The starting design is a 70-residue minibinder with three helices, and it has no well-defined position on its target, a DUF4913 domain-containing protein from Curtobacterium (possibly one domain of it).

Target sequence: MEGFDENEPEAADATPSLAIEPVYENVYEFVDGFVRPMFRRNPKQYLWAENWFDYPEVLDRFEAMWRAWEWDRLPDQAGMTAMAAFWKDTFDPLMDVITGEDGPFWRLAADKYKSSQADVPEMFPAQRPDDE

Starting design: MSETVRRFRAEAEALLERLLAAGASEREAHRAFVELFQRHAERYGVDYGDYPDYTGLFSEYYAEFLERRQ

Predicted complex (target, then binder):
Amino acid sequence: MEGFDENEPEAADATPSLAIEPVYENVYEFVDGFVRPMFRRNPKQYLWAENWFDYPEVLDRFEAMWRAWEWDRLPDQAGMTAMAAFWKDTFDPLMDVITGEDGPFWRLAADKYKSSQADVPEMFPAQRPDDE
Amino acid sequence: MSETVRRFRAEAEALLERLLAAGASEREAHRAFVELFQRHAERYGVDYGDYPDYTGLFSEYYAEFLERRQ
Repeated sequence: MEGFDENEPEAADATPSLAIEPVYENVYEFVDGFVRPMFRRNPKQYLWAENWFDYPEVLDRFEAMWRAWEWDRLPDQAGMTAMAAFWKDTFDPLMDVITGEDGPFWRLAADKYKSSQADVPEMFPAQRPDDE
Repeated sequence: MSETVRRFRAEAEALLERLLAAGASEREAHRAFVELFQRHAERYGVDYGDYPDYTGLFSEYYAEFLERRQ
């Protein structure tokens, strides 16, 4: 299985006859070939990290978006209105979270005009229930 | 619909016909539509109020390509 199989070896030939031949081979190609070219907003109001793939939440959100897009683009399967729903219900909300000032790239807000490469924020600290 | 959105529509329609005539693959066609939008946005800008019109037209003509390419 190509998409997620770096860490998922059990899905090799599970459904090759039912698999949609993807337009993008993986999430990285999808972000560079579709998301970045199509998302046009005021760069002063939206945050972007060049190393977006280092942010686990961002990677997972784009992976979900990529798989939704690969299904929704096919009107015979998803219906003629699926892509309109994709933009409204999937693309726009996920991009609002990813690129928003309260999202994973929040540390870039202070300097939106310089390098967008930054350290990934630390994980929220935790105390295990048994440490009381 | 703004004048620049109408221009994009005309260009997307012309691109659709060229792709169909050339027998383009799905991958080639999608890249061509993305590149058309990219060049259009770079040349004319994209007004935020028009963004839904652009994405709607992109989706409309790409879906039409997929339907008619048979």

All structures and changes in binding described here are computed, and none has been checked by experiment. Each round makes substitutions in the parent, meaning the best design so far, and compares the variant with it.

Round 1 makes Y51W in the binder's third helix, where the tyrosine has no assignable partners because the pose is unsettled. The variant is predicted to bind far better and becomes the parent. W51 nestles against target M38, R41, W87 and F91 and hydrogen bonds to target D92. The larger indole ring probably fills this mostly hydrophobic patch better than tyrosine can, while its NH offers the aspartate a donor.

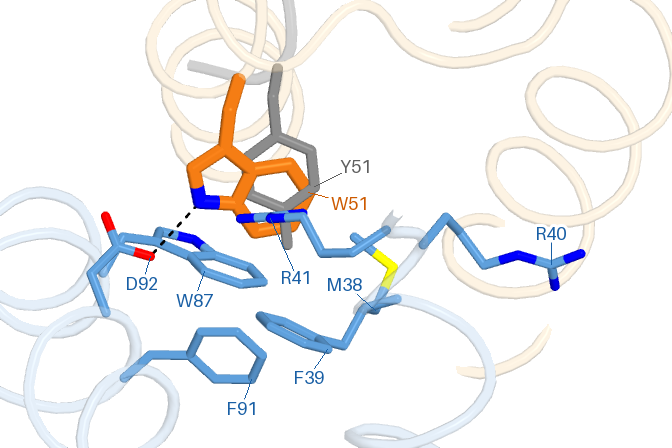
Y51W among target M38, R41, W87, F91 and D92, with the old side chain gray, the new one orange and target residues blue. The close-ups each come from a single predicted structure, whose polar contacts are dashed; some don't hold up in repeat predictions, and the text doesn't count them.

Round 2 combines Q38D, A41T and Q70L. In the second helix, binder Q38 rests on target P37 and binder A41 grazes target R40, while Q70, at the binder's end, has no lasting partner. The predicted effect is strongly negative, and the parent stays. The variant has no reliable pose. Aspartate and threonine both favor helices less than the residues they replace, which may matter, but the three effects cannot be separated.

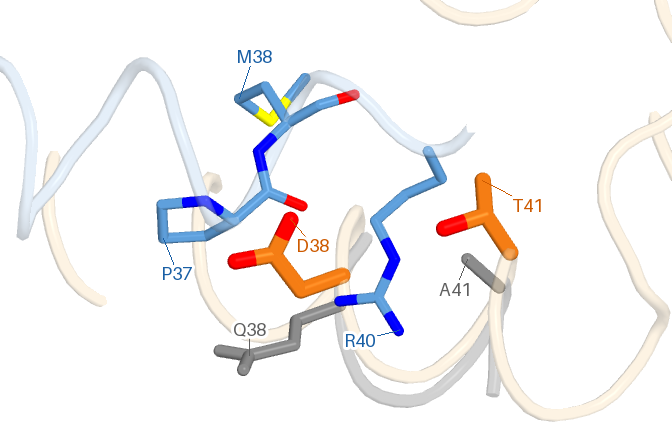
Q38D and A41T overlaid on the parent's pose, near target P37, M38 and R40.

Round 3 tries V46Y in the loop between the binder's second and third helices, where the valine makes no steady contact with the target. This is a much poorer predicted binder and is dropped. Its placement becomes uncertain, so contacts offer no explanation. The small valine may help shape the loop in a way that a bulky ring cannot.

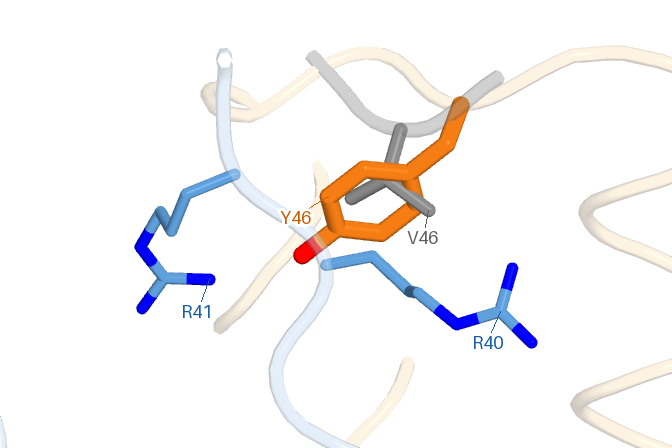
V46Y beside target R40 and R41.

Round 4 brings Q38Y, E42V and L66D. Binder Q38 leans on target P37, binder E42 forms a salt bridge with target R40, and binder L66 lies against target P75. The set is predicted to destabilize the complex severely and is not kept. No clear binding mode survives. Losing a charge pair and putting a carboxylate against a proline ring are both plausible costs, though neither is tested alone.

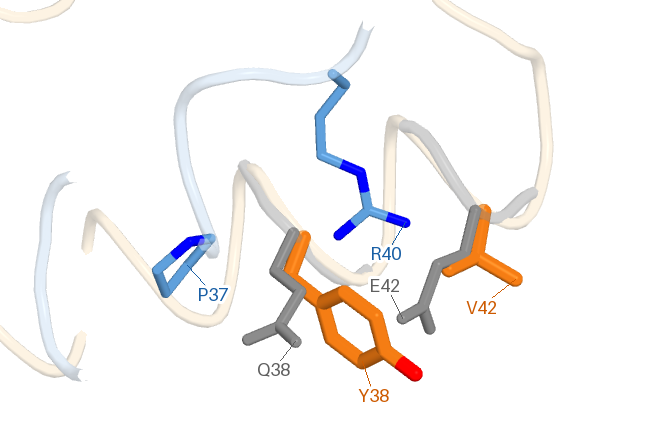
Q38Y and E42V overlaid on the parent's pose, near target P37 and R40.

Round 5 pairs F33M with Y48Q. Binder F33, in the second helix, has no regular target contact, and binder Y48, early in the third, presses against target R41. The variant is predicted to bind more tightly, and both substitutions go forward. M33 also stays off the target, while Q48 only brushes target R41 and Y46. The contacts do not explain the gain. A flexible polar side chain may suit position 48, or methionine may adjust the binder's own packing.

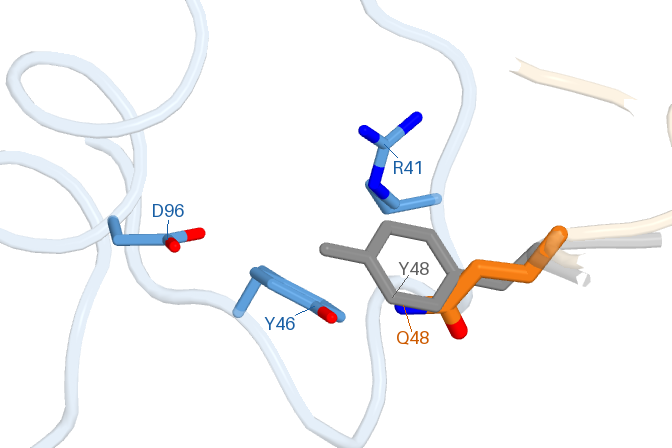
Y48Q near target R41, Y46 and D96.

Round 6 makes Q48F alone, replacing the glutamine that lightly touches target R41 and Y46. The variant is predicted to bind much more weakly, so Q48 stays. F48 does sit against target R41, as the earlier tyrosine did, so closer contact is no guarantee of a better design. This spot next to an arginine seems to prefer a slimmer, polar side chain to a nonpolar ring.

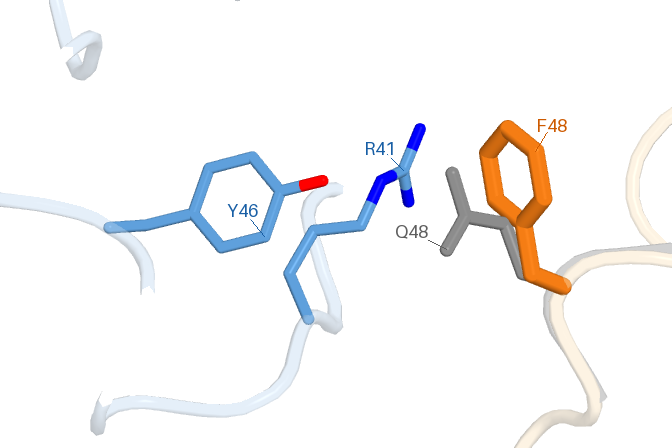
Q48F beside target R41 and Y46.

Round 7 tests A63Y in the third helix, where the alanine just reaches target M80. Predicted binding is essentially unchanged, and the parent is retained. Y63 nevertheless lies against target R73, P75, M80 and M83 and hydrogen bonds to the backbone of target D72 and M83. The site evidently has room for a ring, but the cost of burying polar groups may offset the new interactions.

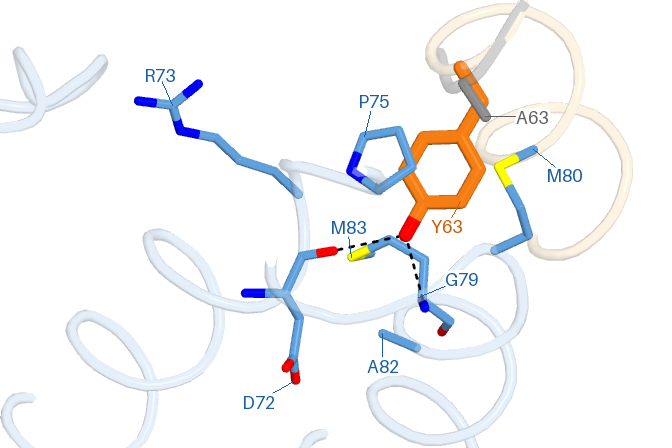
A63Y among target D72, R73, P75, M80 and M83.

Round 8 joins A41I to Q48F. Binder A41 sits against target R40, and binder Q48 skims target R41 and Y46. The predicted effect is large and negative, and neither substitution is kept. The binder loses its defined position. Q48F is already costly alone, so the share due to isoleucine is unknown, although it may crowd target R40.

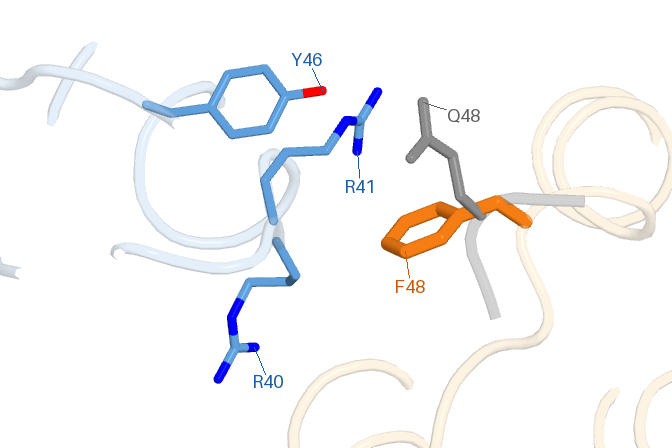
Q48F near target R40, R41 and Y46.

Round 9 returns to V46Y, now in the parent carrying M33 and Q48, where the valine still has no steady target partner. The variant is predicted to bind far worse and is set aside. Binder Y46 reaches target R40, while binder A41 loses its contact with that arginine. Elsewhere, binder Q48 hydrogen bonds to the backbone of target N42, binder W51 meets target F39, and binder Y62 meets target W69. The ring apparently shifts the fit, and the added contacts do not account for the decline.

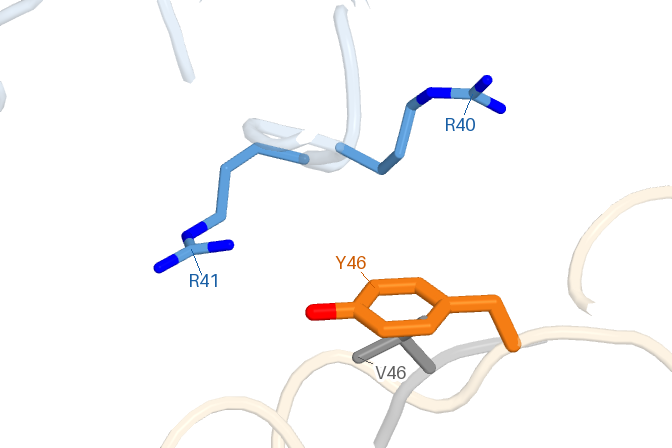
V46Y next to target R40 and R41.

Round 10 introduces E42Y and S59D. Binder E42 makes only slight contact with target R40 in this parent, while binder S59, in the third helix, touches target M83 and hydrogen bonds to target W87. The pair is predicted to destabilize the complex greatly, and the parent stands. The pose is no longer dependable. Aspartate may be hard to bury between methionine and tryptophan, and tyrosine removes a negative charge near an arginine. Either could be responsible.

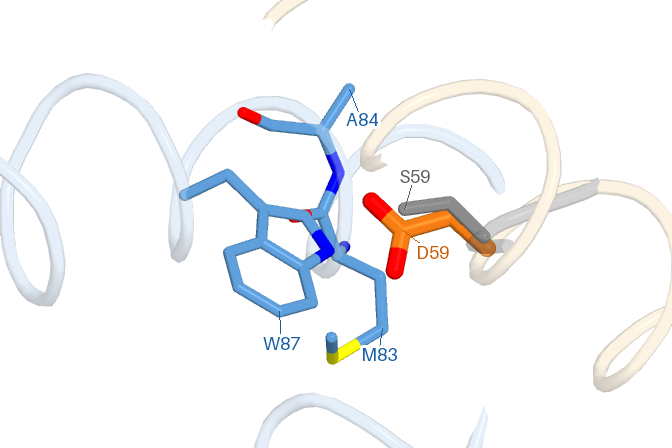
S59D overlaid on the parent's pose, near target M83, A84 and W87.

Round 11 combines R27K with V46Y. Binder R27, in the second helix, lies along target V23 and hydrogen bonds to its backbone, while binder V46 has no persistent contact. The result is a poorer predicted binder and is not carried forward. K27 keeps the contact with target V23 but loses the hydrogen bond. Binder Y46 touches target R40 and hydrogen bonds to target R41. As before, binder A41 leaves target R40, and binder Q48 and W51 reach target N42 and F39, respectively. The decline is milder than with V46Y alone, hinting that lysine helps, though the contacts do not show how.

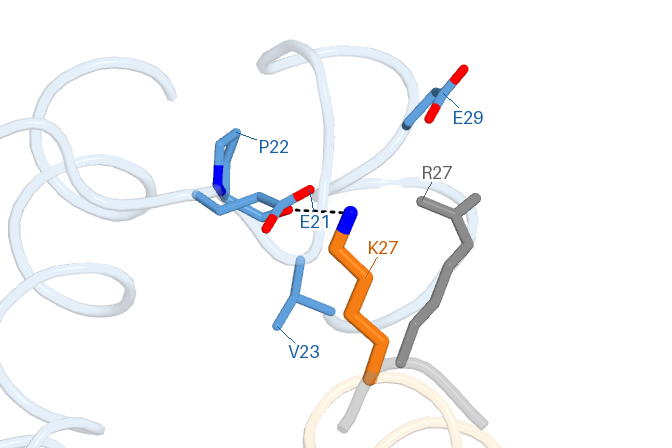
R27K near target E21, P22, V23 and E29.

Round 12 makes R27Q and F37L. Binder R27 has its side-chain contact and backbone hydrogen bond with target V23, and binder F37, in the second helix, lies across target M38 and R40. The variant is predicted to bind far more weakly and is discarded. It finds no settled orientation. Leucine may cover too little of the surface that the ring occupies, or position 27 may need its positive charge on this acidic target.

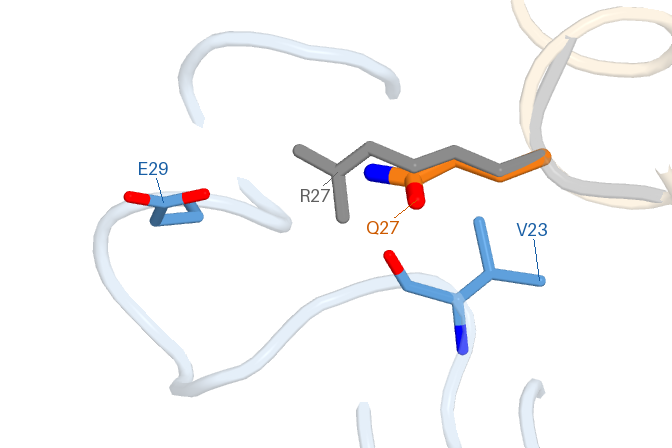
R27Q overlaid on the parent's pose, near target V23 and E29.

Round 13 brings together E13D, R27K and A63Y. Binder E13, in the first helix, has no steady target contact, binder R27 holds target V23, and binder A63 grazes target M80. This variant is a better predicted binder and becomes the parent with all three substitutions. D13 stays off the interface, and K27 rests on target V23 without the hydrogen bond. Y63 again fits among target R73, P75, M80 and M83 and bonds to the backbone of target D72 and M83, while binder S59 loses contact with target M83. Since A63Y alone is neutral, the gain seems to need one or both of the other changes, but no single substitution can take the credit.

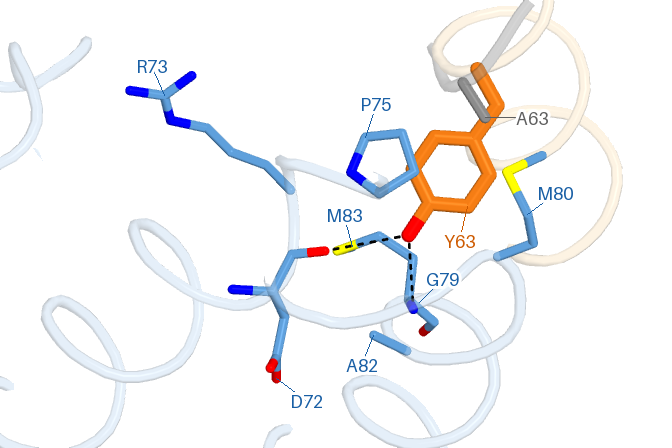
A63Y among target D72, R73, P75, G79, M80, A82 and M83.

Round 14 pairs V46Y with Q48F. In the new parent, binder V46 sits against target R40 and binder Q48 against target R41. The predicted effect is sharply negative, and the parent is unchanged. The variant cannot be placed reliably. Each substitution is unfavorable alone in earlier parents, and this stretch of the binder again appears to tolerate added rings badly.

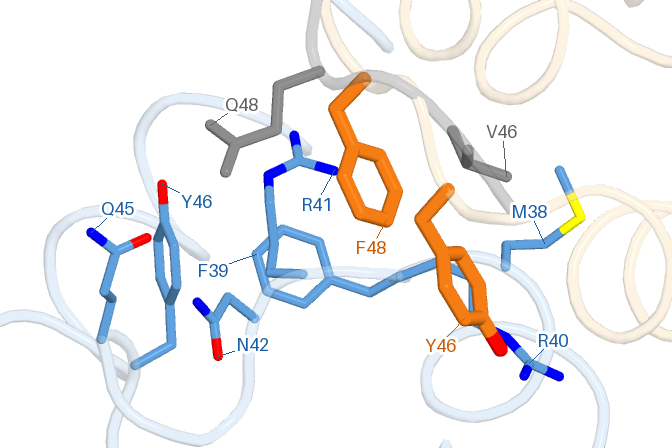
Q48F and V46Y overlaid on the parent's pose, near target R40, R41, N42 and Y46.

Round 15 makes K27L, E42L and W51K. Binder K27 touches target V23, and binder E42 forms a salt bridge with target R40. Binder W51 contacts target M38, R41, W87 and F91 and hydrogen bonds to target D92. The variant is predicted to bind much worse and is not retained. It has no defined pose. Round 1 makes the lost tryptophan the leading suspect, since lysine cannot supply its broad flat surface, but the leucines also remove charges from the interface.

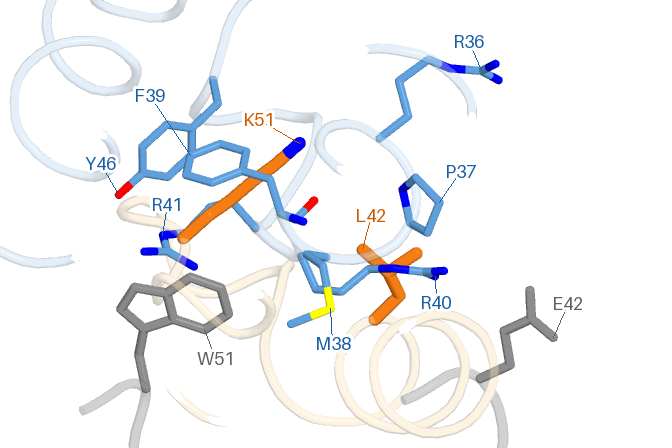
W51K and E42L overlaid on the parent's pose, near target M38, F39, R40 and R41.

Round 16 repeats A41I with Q48F in the current parent, where binder A41 contacts target R40 and binder Q48 contacts target R41. The pair is predicted to destabilize the complex heavily, and the parent remains. The pose is again unresolved. The substitutions gained in round 13 apparently do not compensate for extra nonpolar bulk beside these arginines.

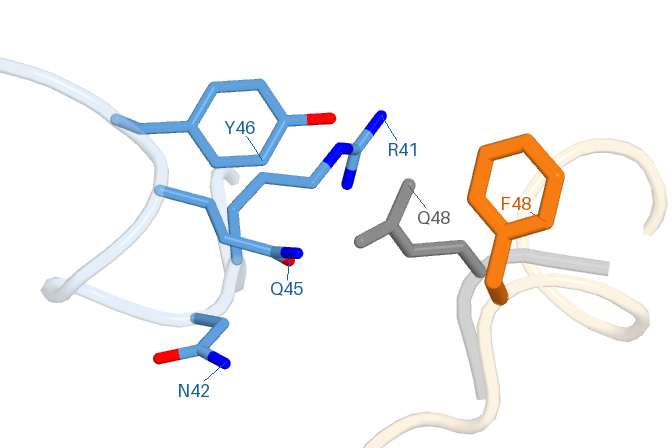
Q48F overlaid on the parent's pose, near target R41, N42, Q45 and Y46.

Round 17 combines V46Y, P52D and S59A. Binder V46 lies against target R40, binder P52 in the third helix has no lasting target contact, and binder S59 hydrogen bonds to target W87. This is a far poorer predicted binder and is left behind. No trustworthy pose emerges. V46Y could be enough to explain the result, although alanine also removes a hydrogen-bonding hydroxyl and replacing proline may alter the backbone.

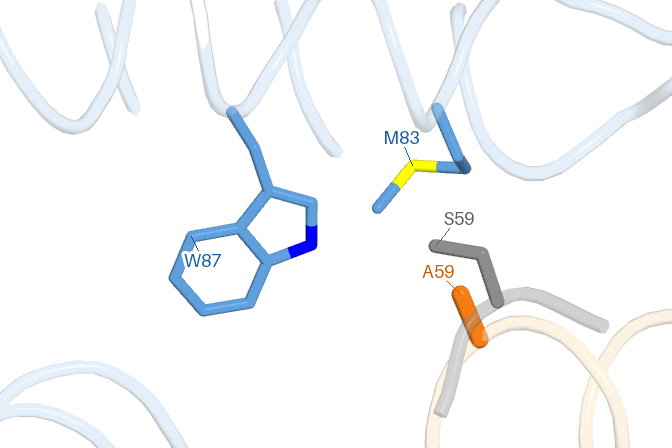
S59A beside target M83 and W87.

The best design overall comes from round 13 and carries E13D, R27K, F33M, Y48Q, Y51W and A63Y. It is predicted to bind far better than the starting design, with a well-defined modelled interface formed by its second and third helices and the loop between them.

Final design: MSETVRRFRAEADALLERLLAAGASEKEAHRAMVELFQRHAERYGVDQGDWPDYTGLFSEYYYEFLERRQ

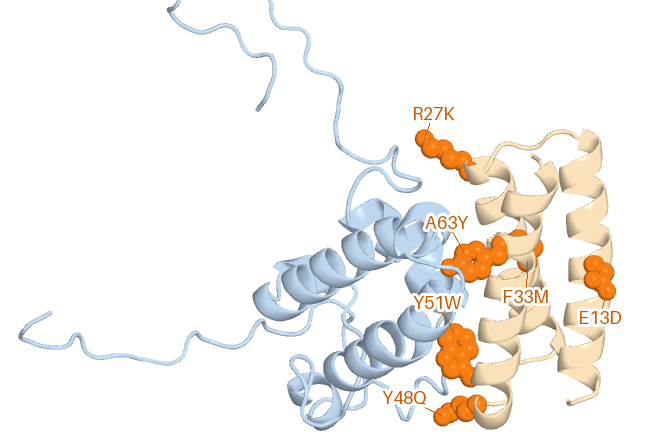
The whole final complex, with the target pale blue, the binder pale orange and side chains that differ from the start as orange spheres.

On this target, the predictions most clearly favor tryptophan at binder position 51, covering target M38, R41, W87 and F91 and hydrogen bonding to D92. Nonpolar binder residues extend that core: V34 meets target P37 and M38, F37 meets M38 and R40, and F58 meets F34 and M38. Binder T55 and S59 offer small hydroxyl-bearing side chains to target W87. Further along, binder Y62, Y63 and L66 cover the target surface around R73 and P75, though Y63 alone brings no predicted gain.

Polar residues complete the favored arrangement. Binder E26 and E42 form salt bridges with target R73 and R40, respectively, and binder K27 rests on target V23. Binder H30 lies among target V23, Y24, F34 and W69 and hydrogen bonds to Y24. Most of these supporting roles are inferred from the modelled structure and not from isolated substitutions.

Beside target R40 and R41, the predictions favor modest side chains on the binder: alanine at 41, valine at 46 and glutamine at 48. They argue most firmly against tyrosine at 46 and phenylalanine at 48, even where those rings make contact. More tentatively, since the evidence comes from combined substitutions, they disfavor removing the binder's charges at 27 and 42, shrinking its F37, or placing aspartate at its positions 59 and 66.